# Reading a Nanobody Interface: Mutations Against an Iron-Sulfur Cluster Carrier Protein

The target is a bacterial iron-sulfur cluster carrier protein, or perhaps one domain of it. Such proteins help deliver iron-sulfur clusters to the proteins that need them. The binder is a nanobody, a single antibody domain with three variable loops, CDR1 to CDR3, on a framework.

Target sequence: MASDNEANLLPTPDQIESALEGVLDPELGVNIVALGLIYGIEVSPEGIVQLRMTMTTPACPLRTYLARQIAMQLSRIGGITGLRIEWVWDPPWTPEKMRPTARQQLGFPA

Starting binder sequence: QVQLVESGGGLVQPRGSLRLSCAASGFTVSDAIMSWYRQAPGKEREMVSTINSAGSPINYSDSVKGRFTISRDNAKNTVYLHMNSLKPEDTAVYYCNALYRRKVPWGQGTQVTVSS

The predicted pose of the binder on its target:
């Protein structure tokens, strides 16, 4: 009997988040996780990654660029069979969503 | 060169009103995310309000909700903070900043003092 040792190699949301740190917002030059652009990460049993995310400005023309960069970073992770990005604008992104490292990189006071 | 200059601060009685202005030069305010911050003596600088590049107010701190309004005048390249129902707790230096591409310019601040 063929072994059931096809270990579930599905990535965790944390592994997805870590890979997304390789994706920079092209206008601010800060990674999209540190900017607080990721609102949710889910991985289906079939290996489809569902991202809920936003941008710093709702009318930004760079959605296709970011989607391509995200797909490229996630392609390095085994077990992914698809990517779905839901672009969300509510709640709107604010500078308060940035992690401390992004705030320091952009010159905000402590 | 990118510059922000705040004005309109002063001494005001409790329950009074002020309008702060933040005049921008070297960039267009509608290309940036503009924010007001404040810093009271001995405290950390805190967010007050933010307006996005599309002109929508997108954040107010809980302490100012319902009393302060952020707005923008593109023709004057200026952002405003309309402050109503002022309290002694609102006494602080108010700073304007912009998130503009890879630059985060700050103004020098304007003092607001609400008498107790």
């Amino acid at each position: 009997m063929a072994s059931d040792n096809e270990a579930n190699l599905l990535p965790t949301p944390d592994q997805i988040e870590s890979a997304l740190e390789g994706v920079l917002d092209p206008e601010l030059g800060v990674n999209i996780v540190a900017l607080g652009l990721i609102y949710g990460i889910e991985v289906s049993p079939e290996g489809i990654v569902q991202l809920r995310m936003t941008m710093t400005t709702p009318a930004c023309p760079l959605r296709t660029y970011l989607a391509r960069q995200i797909a490229m970073q996630l392609s390095r992770i085994g077990g992914i069979t698809g990517l779905r990005i839901e672009w969300v604008w509510d709640p709107p992104w604010t500078p308060e969503k940035m992690r401390p490292t992004a705030r320091q990189q952009l010159g905000f006071p402590a | 060169q990118v510059q922000l200059v705040e004005s309109g601060g002063g001494l005001v009685q409790p329950r009074g009103s002020l309008r702060l202005s933040c005049a921008a030069s070297g960039f267009t305010v509608s290309d940036a995310i503009m924010s007001w911050y404040r810093q009271a003596p001995g405290k950390e600088r805190e967010m007050v309000s933010t307006i996005n590049s599309a002109g929508s107010p997108i954040n107010y701190s809980d302490s100012v909700k319902g009393r302060f309004t952020i707005s923008r005048d593109n023709a004057k390249n200026t952002v405003y903070l309309h402050m109503n129902s002022l309290k002694p707790e609102d006494t602080a230096v108010y700073y304007c900043n912009a998130l503009y591409r890879r630059k985060v310019p700050w103004g020098q601040g304007t003092q607001v003092t609400v008498s107790s």

Numbering is sequential along each chain as shown, not an antibody scheme. The target's site is largely nonpolar: Leu28, Met55, Pro58, Trp89, Pro92, Trp93, Pro95, Leu106, Phe108 and Pro109. Among these lie the polar Thr56, Thr57 and Thr94 and the acidic Glu27 and Glu96.

Structures and outcomes alike are computed: a structure prediction model's scoring of the interface, not a laboratory assay, decides how each round is judged. Whether any design really binds is unknown. Each round mutates the best design so far, called the baseline.

## Round 1: I33W + I58T

In the binder's CDR1, Ile33 packs on the target's Thr56 and Trp93. In CDR2, Ile58 packs on target Pro92 and Thr94. The first mutation enlarges a side chain; the second makes one polar.

On the matter of I33W + I58T, predicted binding suffers badly, and the baseline stays. The model finds no dependable placement, so no new contacts can be read. Excess bulk at 33 or lost greasy surface at 58 could be responsible; the round cannot separate them.

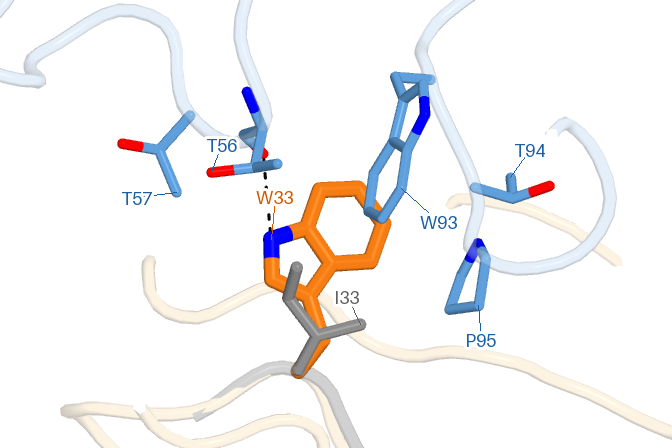
Close-up of I33W, with the old side chain gray, the new one orange, and target residues Thr56, Thr57, Trp93, Thr94 and Pro95 blue. The close-ups each come from a single predicted structure, whose polar contacts are dashed; the discussion ignores those that don't recur across predictions.

## Round 2: T50Y + N52V + N97V + V104A

Binder Thr50 packs on target Pro95, while Asn52 only grazes Pro58. In CDR3, Asn97 makes slight contact with Phe108, and Val104 packs on Leu106 and Phe108.

It is through T50Y + N52V + N97V + V104A that the binder is modified, and its predicted affinity for the target falls sharply. The baseline is kept. Again the pose is too uncertain to interpret. Alanine offers less nonpolar surface than valine, one possible factor among four mutations.

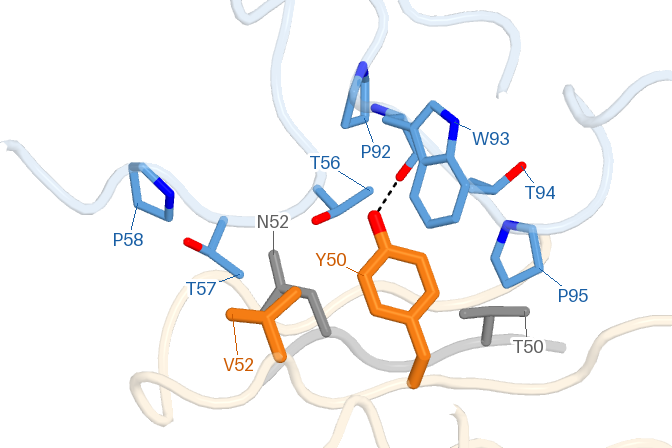
Close-up of T50Y and N52V with target residues Thr56, Thr57, Pro58, Pro92, Trp93, Thr94 and Pro95.

## Round 3: S35I + R101Y

Ser35, in CDR1, lightly touches target Pro95. Arg101, in CDR3, lies near target Glu27 and Leu28, with only faint contact.

S35I + R101Y: predicted binding deteriorates versus the baseline, which remains in place. The loss is plain rather than large, and no reliable new contacts emerge. R101Y removes a positive charge near acidic Glu27, which may contribute, though S35I changes at the same time.

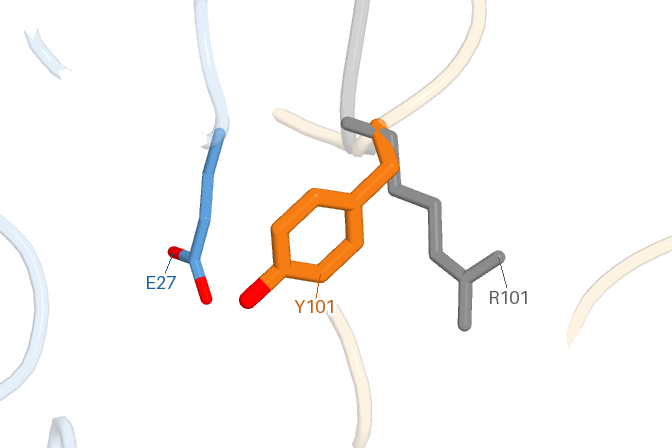
Close-up of R101Y, the variant laid onto the earlier design's pose, with target residue Glu27.

## Round 4: S35G + N97Q + L99F + V104S

Ser35 and Asn97 make only light contact, with target Pro95 and Phe108 respectively. Leu99 does much more, packing on Leu28, Trp93, Pro95 and Phe108, and Val104 packs on Leu106 and Phe108.

On the matter of S35G + N97Q + L99F + V104S, predicted binding suffers heavily, so none of the four is carried forward. The resulting interface is not resolved with confidence. V104S puts a polar group against nonpolar neighbors, a plausible cost, but no single mutation can be blamed.

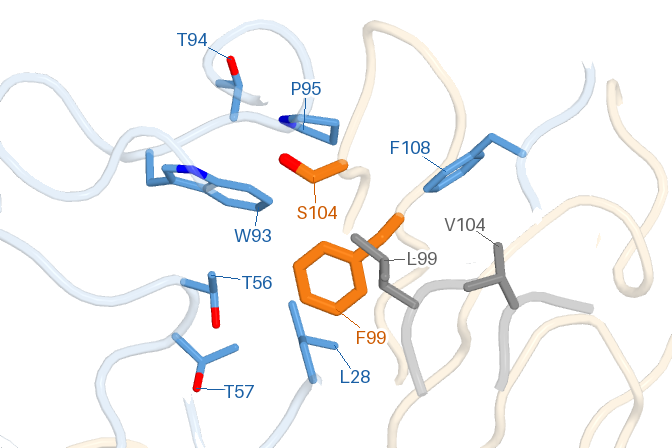
Close-up of L99F and V104S with target residues Leu28, Thr56, Thr57, Trp93, Thr94, Pro95 and Phe108.

## Round 5: N97K + L99V

The same two CDR3 positions change again: Asn97, beside target Phe108, and Leu99, packed on Leu28, Trp93, Pro95 and Phe108.

It is through N97K + L99V that the binder is modified, and its predicted affinity holds steady; the baseline stays. Lys97 forms a salt bridge with target Glu27 and a hydrogen bond to Thr57. Val99 keeps Pro95 and Phe108 but loses Leu28 and Trp93, and the overall pose shifts. The new charge pairing may offset the lost packing.

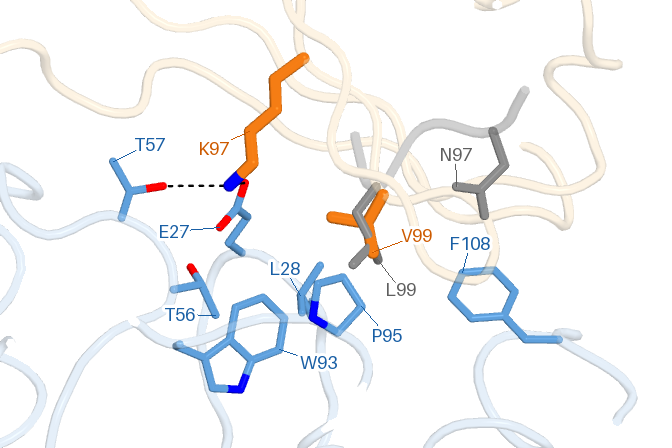
Close-up of L99V and N97K with target residues Glu27, Leu28, Thr56, Thr57, Trp93, Pro95 and Phe108.

## Round 6: S53T + I58S

In CDR2, Ser53 hydrogen-bonds to target Thr57, and Ile58 packs on Pro92 and Thr94.

S53T + I58S: predicted binding holds steady versus the baseline, which is retained. Thr53 packs on Thr57 in place of the hydrogen bond. Ser58, smaller and polar, merely brushes Pro92, Trp93 and Thr94. The contacts look weaker without a matching loss, so the model seems to tolerate these exchanges together.

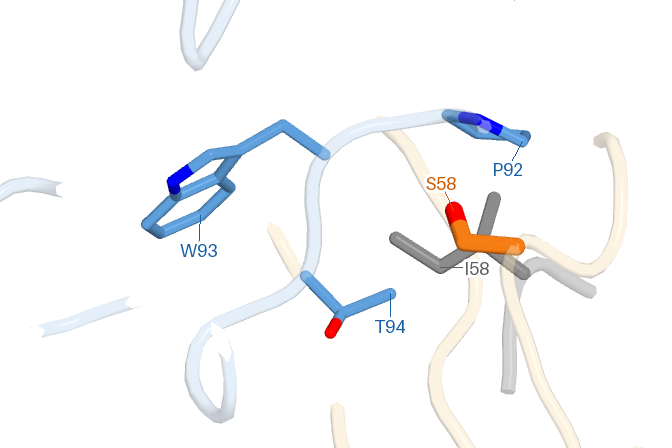
Close-up of I58S with target residues Pro92, Trp93 and Thr94.

## Round 7: S35L + N97Y

Ser35 and Asn97 of the binder still contribute little, lightly touching target Pro95 and Phe108.

On the matter of S35L + N97Y, predicted binding improves, and both mutations enter the new baseline. Leu35 packs on Pro95 and Phe108. Tyr97 packs on Gly107 and Phe108, and its side chain hydrogen-bonds to the backbone of Leu106 and Gly107. Elsewhere, Ser53 gains a hydrogen bond to Glu27, while Leu99 exchanges Trp93 for Met98. Larger nonpolar and aromatic surfaces probably suit this patch, though the pair's contributions are not separated.

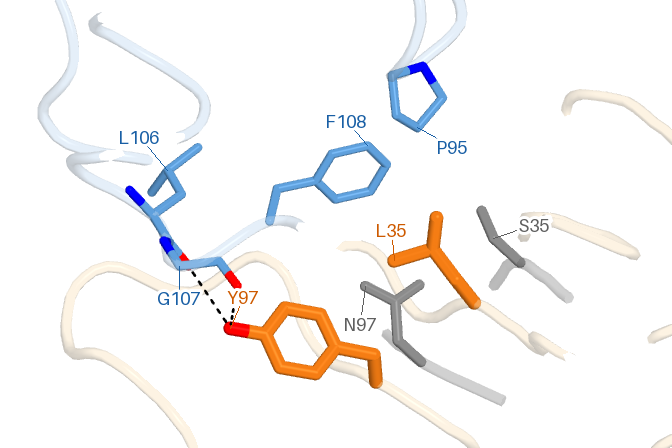
Close-up of N97Y and S35L with target residues Pro95, Leu106, Gly107 and Phe108.

## Round 8: N52M + R101K

In this baseline, Asn52 packs on target Thr57. Arg101 packs on Glu27 and Leu28, and its side chain hydrogen-bonds to the backbone of Pro26.

It is through N52M + R101K that the binder is modified, and its predicted affinity falls by a wide margin. The baseline is unchanged. No settled pose shows what replaces the old contacts. Both replacements are modest in size and R101K preserves charge, so the known contacts do not explain so large a drop.

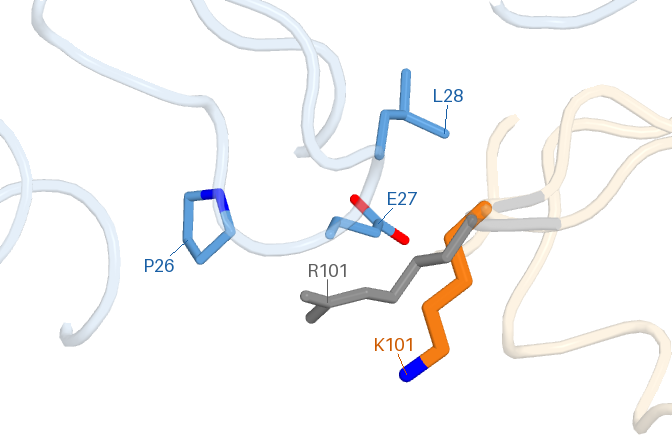
Close-up of R101K with target residues Pro26, Glu27 and Leu28.

## Round 9: Y100R + R101K

Tyr100 barely reaches target Leu28 and Leu106. Its neighbor Arg101 has the same contacts as in the previous round: Glu27, Leu28 and the backbone of Pro26.

Y100R + R101K: predicted binding improves over the baseline, and both mutations are carried forward. Arg100 touches its neighbors as faintly as Tyr100 did. Lys101 gives up the hydrogen bond but packs on Glu27, Leu28 and Gly29. Keeping a positive charge beside Glu27 may help; which mutation matters more remains open.

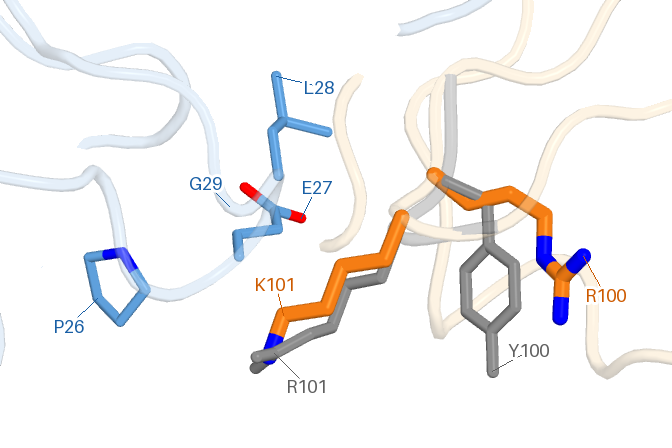
Close-up of R101K and Y100R with target residues Pro26, Glu27, Leu28 and Gly29.

## Round 10: I33M + A54S

Ile33 now packs on target Glu27, Leu28, Thr56 and Trp93. Ala54, in CDR2, makes slight contact with Thr57.

On the matter of I33M + A54S, predicted binding improves, and the pair joins the baseline. Met33 packs on Trp93 and Pro95, while Ser54 has no steady target contact. Ser53 loses its hydrogen bond to Glu27, but Leu99 regains Leu28. Methionine's flexible, nonpolar side chain may suit the Trp93 and Pro95 surface, although A54S is not tested separately.

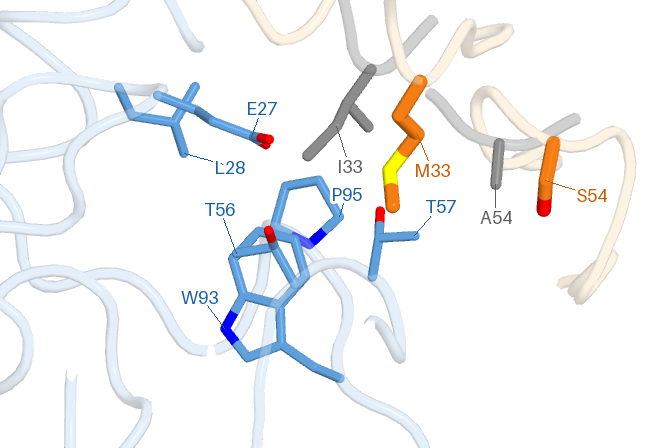
Close-up of I33M and A54S with target residues Glu27, Leu28, Thr56, Thr57, Trp93 and Pro95.

## Round 11: L35S + Y97N

Leu35 packs on target Pro95 and Phe108. Tyr97 packs on Gly107 and Phe108 and hydrogen-bonds through its side chain to the backbone of Leu106 and Gly107. This round restores the starting residues at both positions.

It is through L35S + Y97N that the binder is modified, and its predicted affinity falls steeply; the baseline keeps Leu35 and Tyr97. No confident arrangement replaces the old one. Losing nonpolar and aromatic surface together is a likely cause.

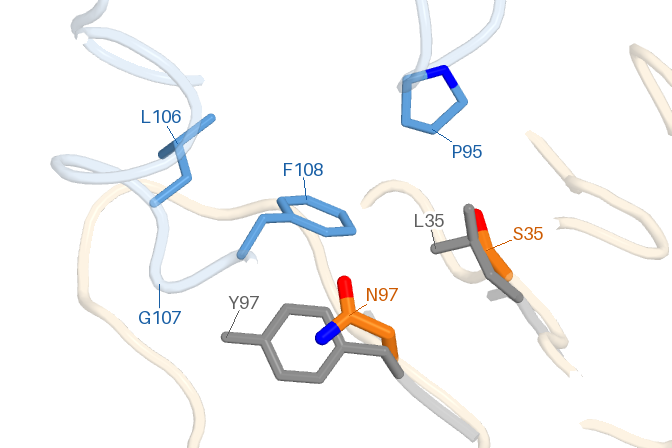
Close-up of Y97N and L35S with target residues Pro95, Leu106, Gly107 and Phe108.

## Round 12: N59S + K101S

Asn59, in CDR2, packs on target Pro92, and Lys101, in CDR3, packs on Leu28.

N59S + K101S: predicted binding deteriorates greatly versus the baseline, which stands. Ser59 only skims Thr94, while Ser101 still packs on Leu28. Both serines are shorter than the residues they replace, so reduced contact surface is a reasonable inference, but the surviving contacts do not fully account for the size of the loss.

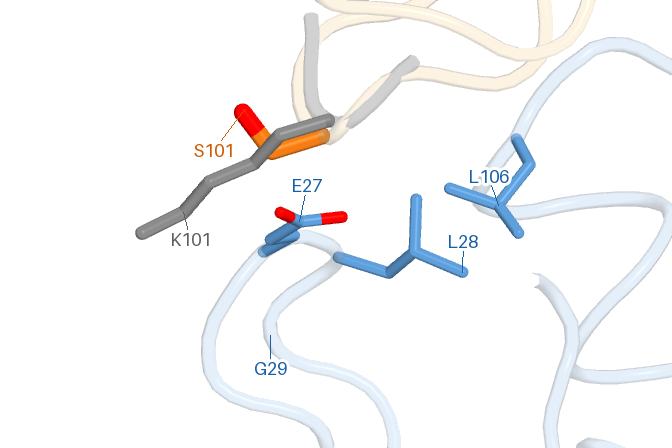
Close-up of K101S with target residues Glu27, Leu28, Gly29 and Leu106.

## Round 13: L99P + K103R

Leu99 packs on target Leu28, Thr56, Trp93 and Phe108. Lys103, also in CDR3, packs on Leu106 and Gly107.

On the matter of L99P + K103R, predicted binding suffers severely, and neither mutation is kept. Pro99 loses Thr56 and Trp93, though it gains Leu106. Arg103 retains only Gly107, and Tyr97 loses its hydrogen bond to that residue's backbone. Proline's smaller, more rigid side chain may fill the site less well, but K103R could also contribute.

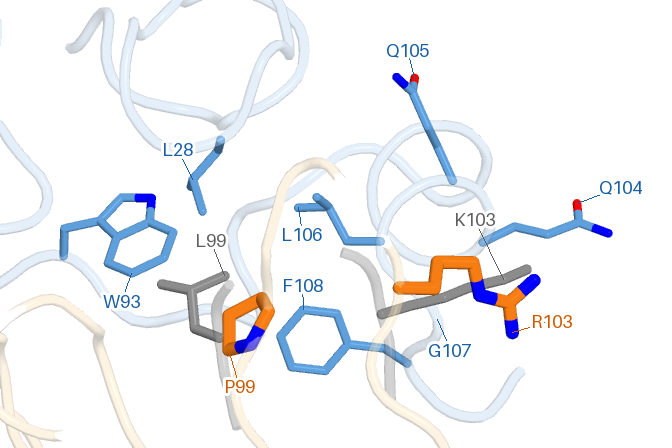
Close-up of L99P and K103R with target residues Leu28, Trp93, Gln104, Gln105, Leu106, Gly107 and Phe108.

## Round 14: V29I + A32I + N52M + S56G

Val29 and Ala32, in CDR1, and Ser56, in CDR2, have no steady target contact. Asn52 hydrogen-bonds to target Thr57 and, through its side chain, to the backbone of Thr56.

It is through V29I + A32I + N52M + S56G that the binder is modified, and its predicted affinity rises. All four are carried forward. Met52 exchanges its hydrogen bonds for packing on Thr56 and Trp89; Gly56 grazes Pro58, and the two isoleucines remain out of contact. Nonpolar packing beside Trp89 may help, yet N52M also appears in the failed Round 8, so its effect may depend on its partners.

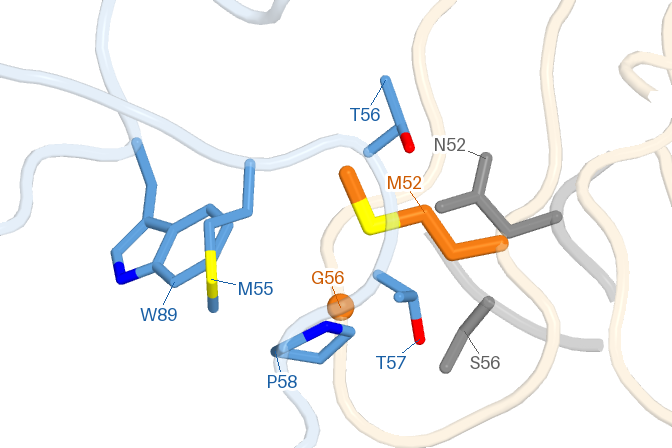
Close-up of N52M and S56G with target residues Met55, Thr56, Thr57, Pro58 and Trp89.

## Round 15: N59Y + K101I

Asn59 and Lys101 change once more, from their contacts with target Pro92 and Leu28.

N59Y + K101I: predicted binding holds steady versus the baseline, which is retained. Tyr59 packs on Thr94 instead of Pro92, and Ile101 stays on Leu28. Met47 gains Pro95 and Glu96, while Met33 loses Thr56. These gains and losses may roughly cancel.

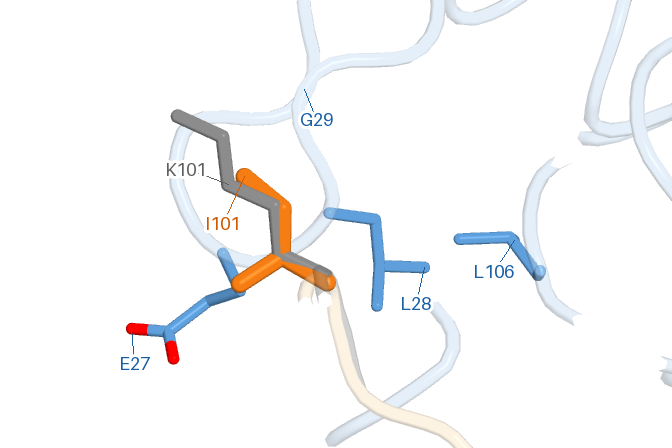
Close-up of K101I with target residues Glu27, Leu28, Gly29 and Leu106.

## Round 16: S53W + R100S

Ser53 hydrogen-bonds to target Thr57, and Arg100 barely touches Leu28 and Leu106.

On the matter of S53W + R100S, predicted binding suffers, a plain loss, and the baseline stays. Trp53 packs broadly on Thr56, Thr57, Pro58 and Trp89, but the hydrogen bond is gone and Met33 loses Thr56. Ser100 contacts the target as faintly as before. The added packing does not explain the decline; more contact is evidently not always better.

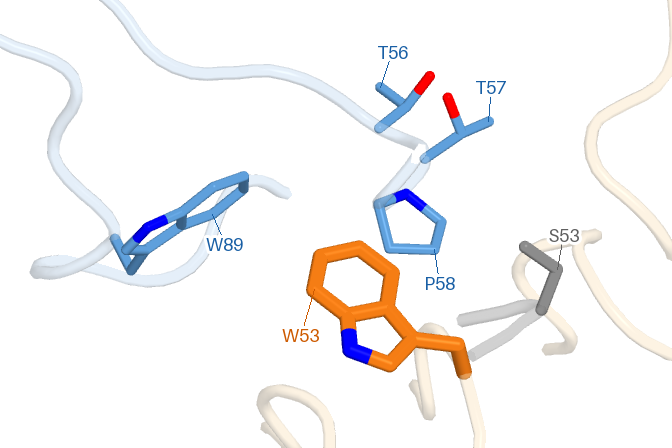
Close-up of S53W with target residues Thr56, Thr57, Pro58 and Trp89.

## Round 17: L35G + M52W + G56N + Y97V

Leu35 packs on target Pro95 and Phe108, Met52 on Thr56 and Trp89, and Tyr97 on Gly107 and Phe108. Tyr97's side chain also hydrogen-bonds to the backbone of Leu106, while Gly56 only brushes Pro58.

It is through L35G + M52W + G56N + Y97V that the binder is modified, and its predicted affinity falls dramatically. The baseline is not replaced, and the new pose is unreliable. Glycine removes the side chain at 35, and valine cannot make tyrosine's side-chain hydrogen bond; both are plausible costs within an unseparated set.

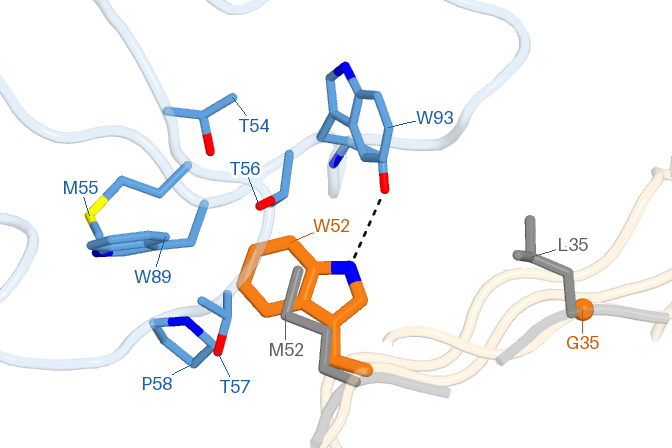
Close-up of M52W and L35G with target residues Thr54, Met55, Thr56, Thr57, Pro58, Trp89 and Trp93.

## The best design and its lessons

The best design is the baseline set in Round 14. It is predicted to bind far better than the start and carries S35L, N97Y, Y100R, R101K, I33M, A54S, V29I, A32I, N52M and S56G.

Final binder sequence: QVQLVESGGGLVQPRGSLRLSCAASGFTISDIMMLWYRQAPGKEREMVSTIMSSGGPINYSDSVKGRFTISRDNAKNTVYLHMNSLKPEDTAVYYCYALRKRKVPWGQGTQVTVSS

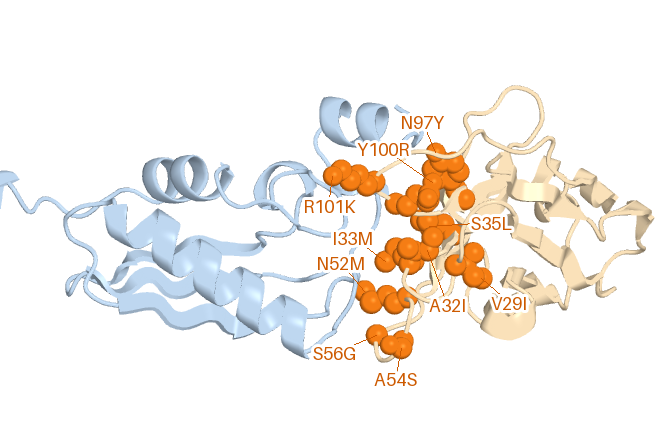
The whole final complex, with the target pale blue, the binder pale orange, and the side chains that differ from the start shown as orange spheres.

The predictions favor a binder that meets this target with well-fitted nonpolar side chains and a few polar anchors. At 35 and 97, leucine and tyrosine together cover target Pro95, Gly107 and Phe108, with Tyr97 also bonding to the backbone of Leu106. Smaller replacements for the pair accompany large predicted losses. At 99, leucine bridges Leu28, Thr56, Trp93 and Phe108; valine is tolerated alongside N97K, whereas phenylalanine and proline appear only in losing combinations.

Methionine is favored at 33, against Trp93, and at 52, against Thr56 and Trp89, though neither is isolated and tryptophan at either position appears only in failed sets. Position 53 favors a small polar residue: serine and threonine look acceptable, while tryptophan comes with a loss. At 101, lysine serves well beside Leu28, and isoleucine holds steady alongside N59Y; serine, paired with N59S, does not.

The predictions therefore advise against stripping nonpolar surface from 35 and 97, against assuming that a larger aromatic residue always helps, and against judging a mutation apart from its partners.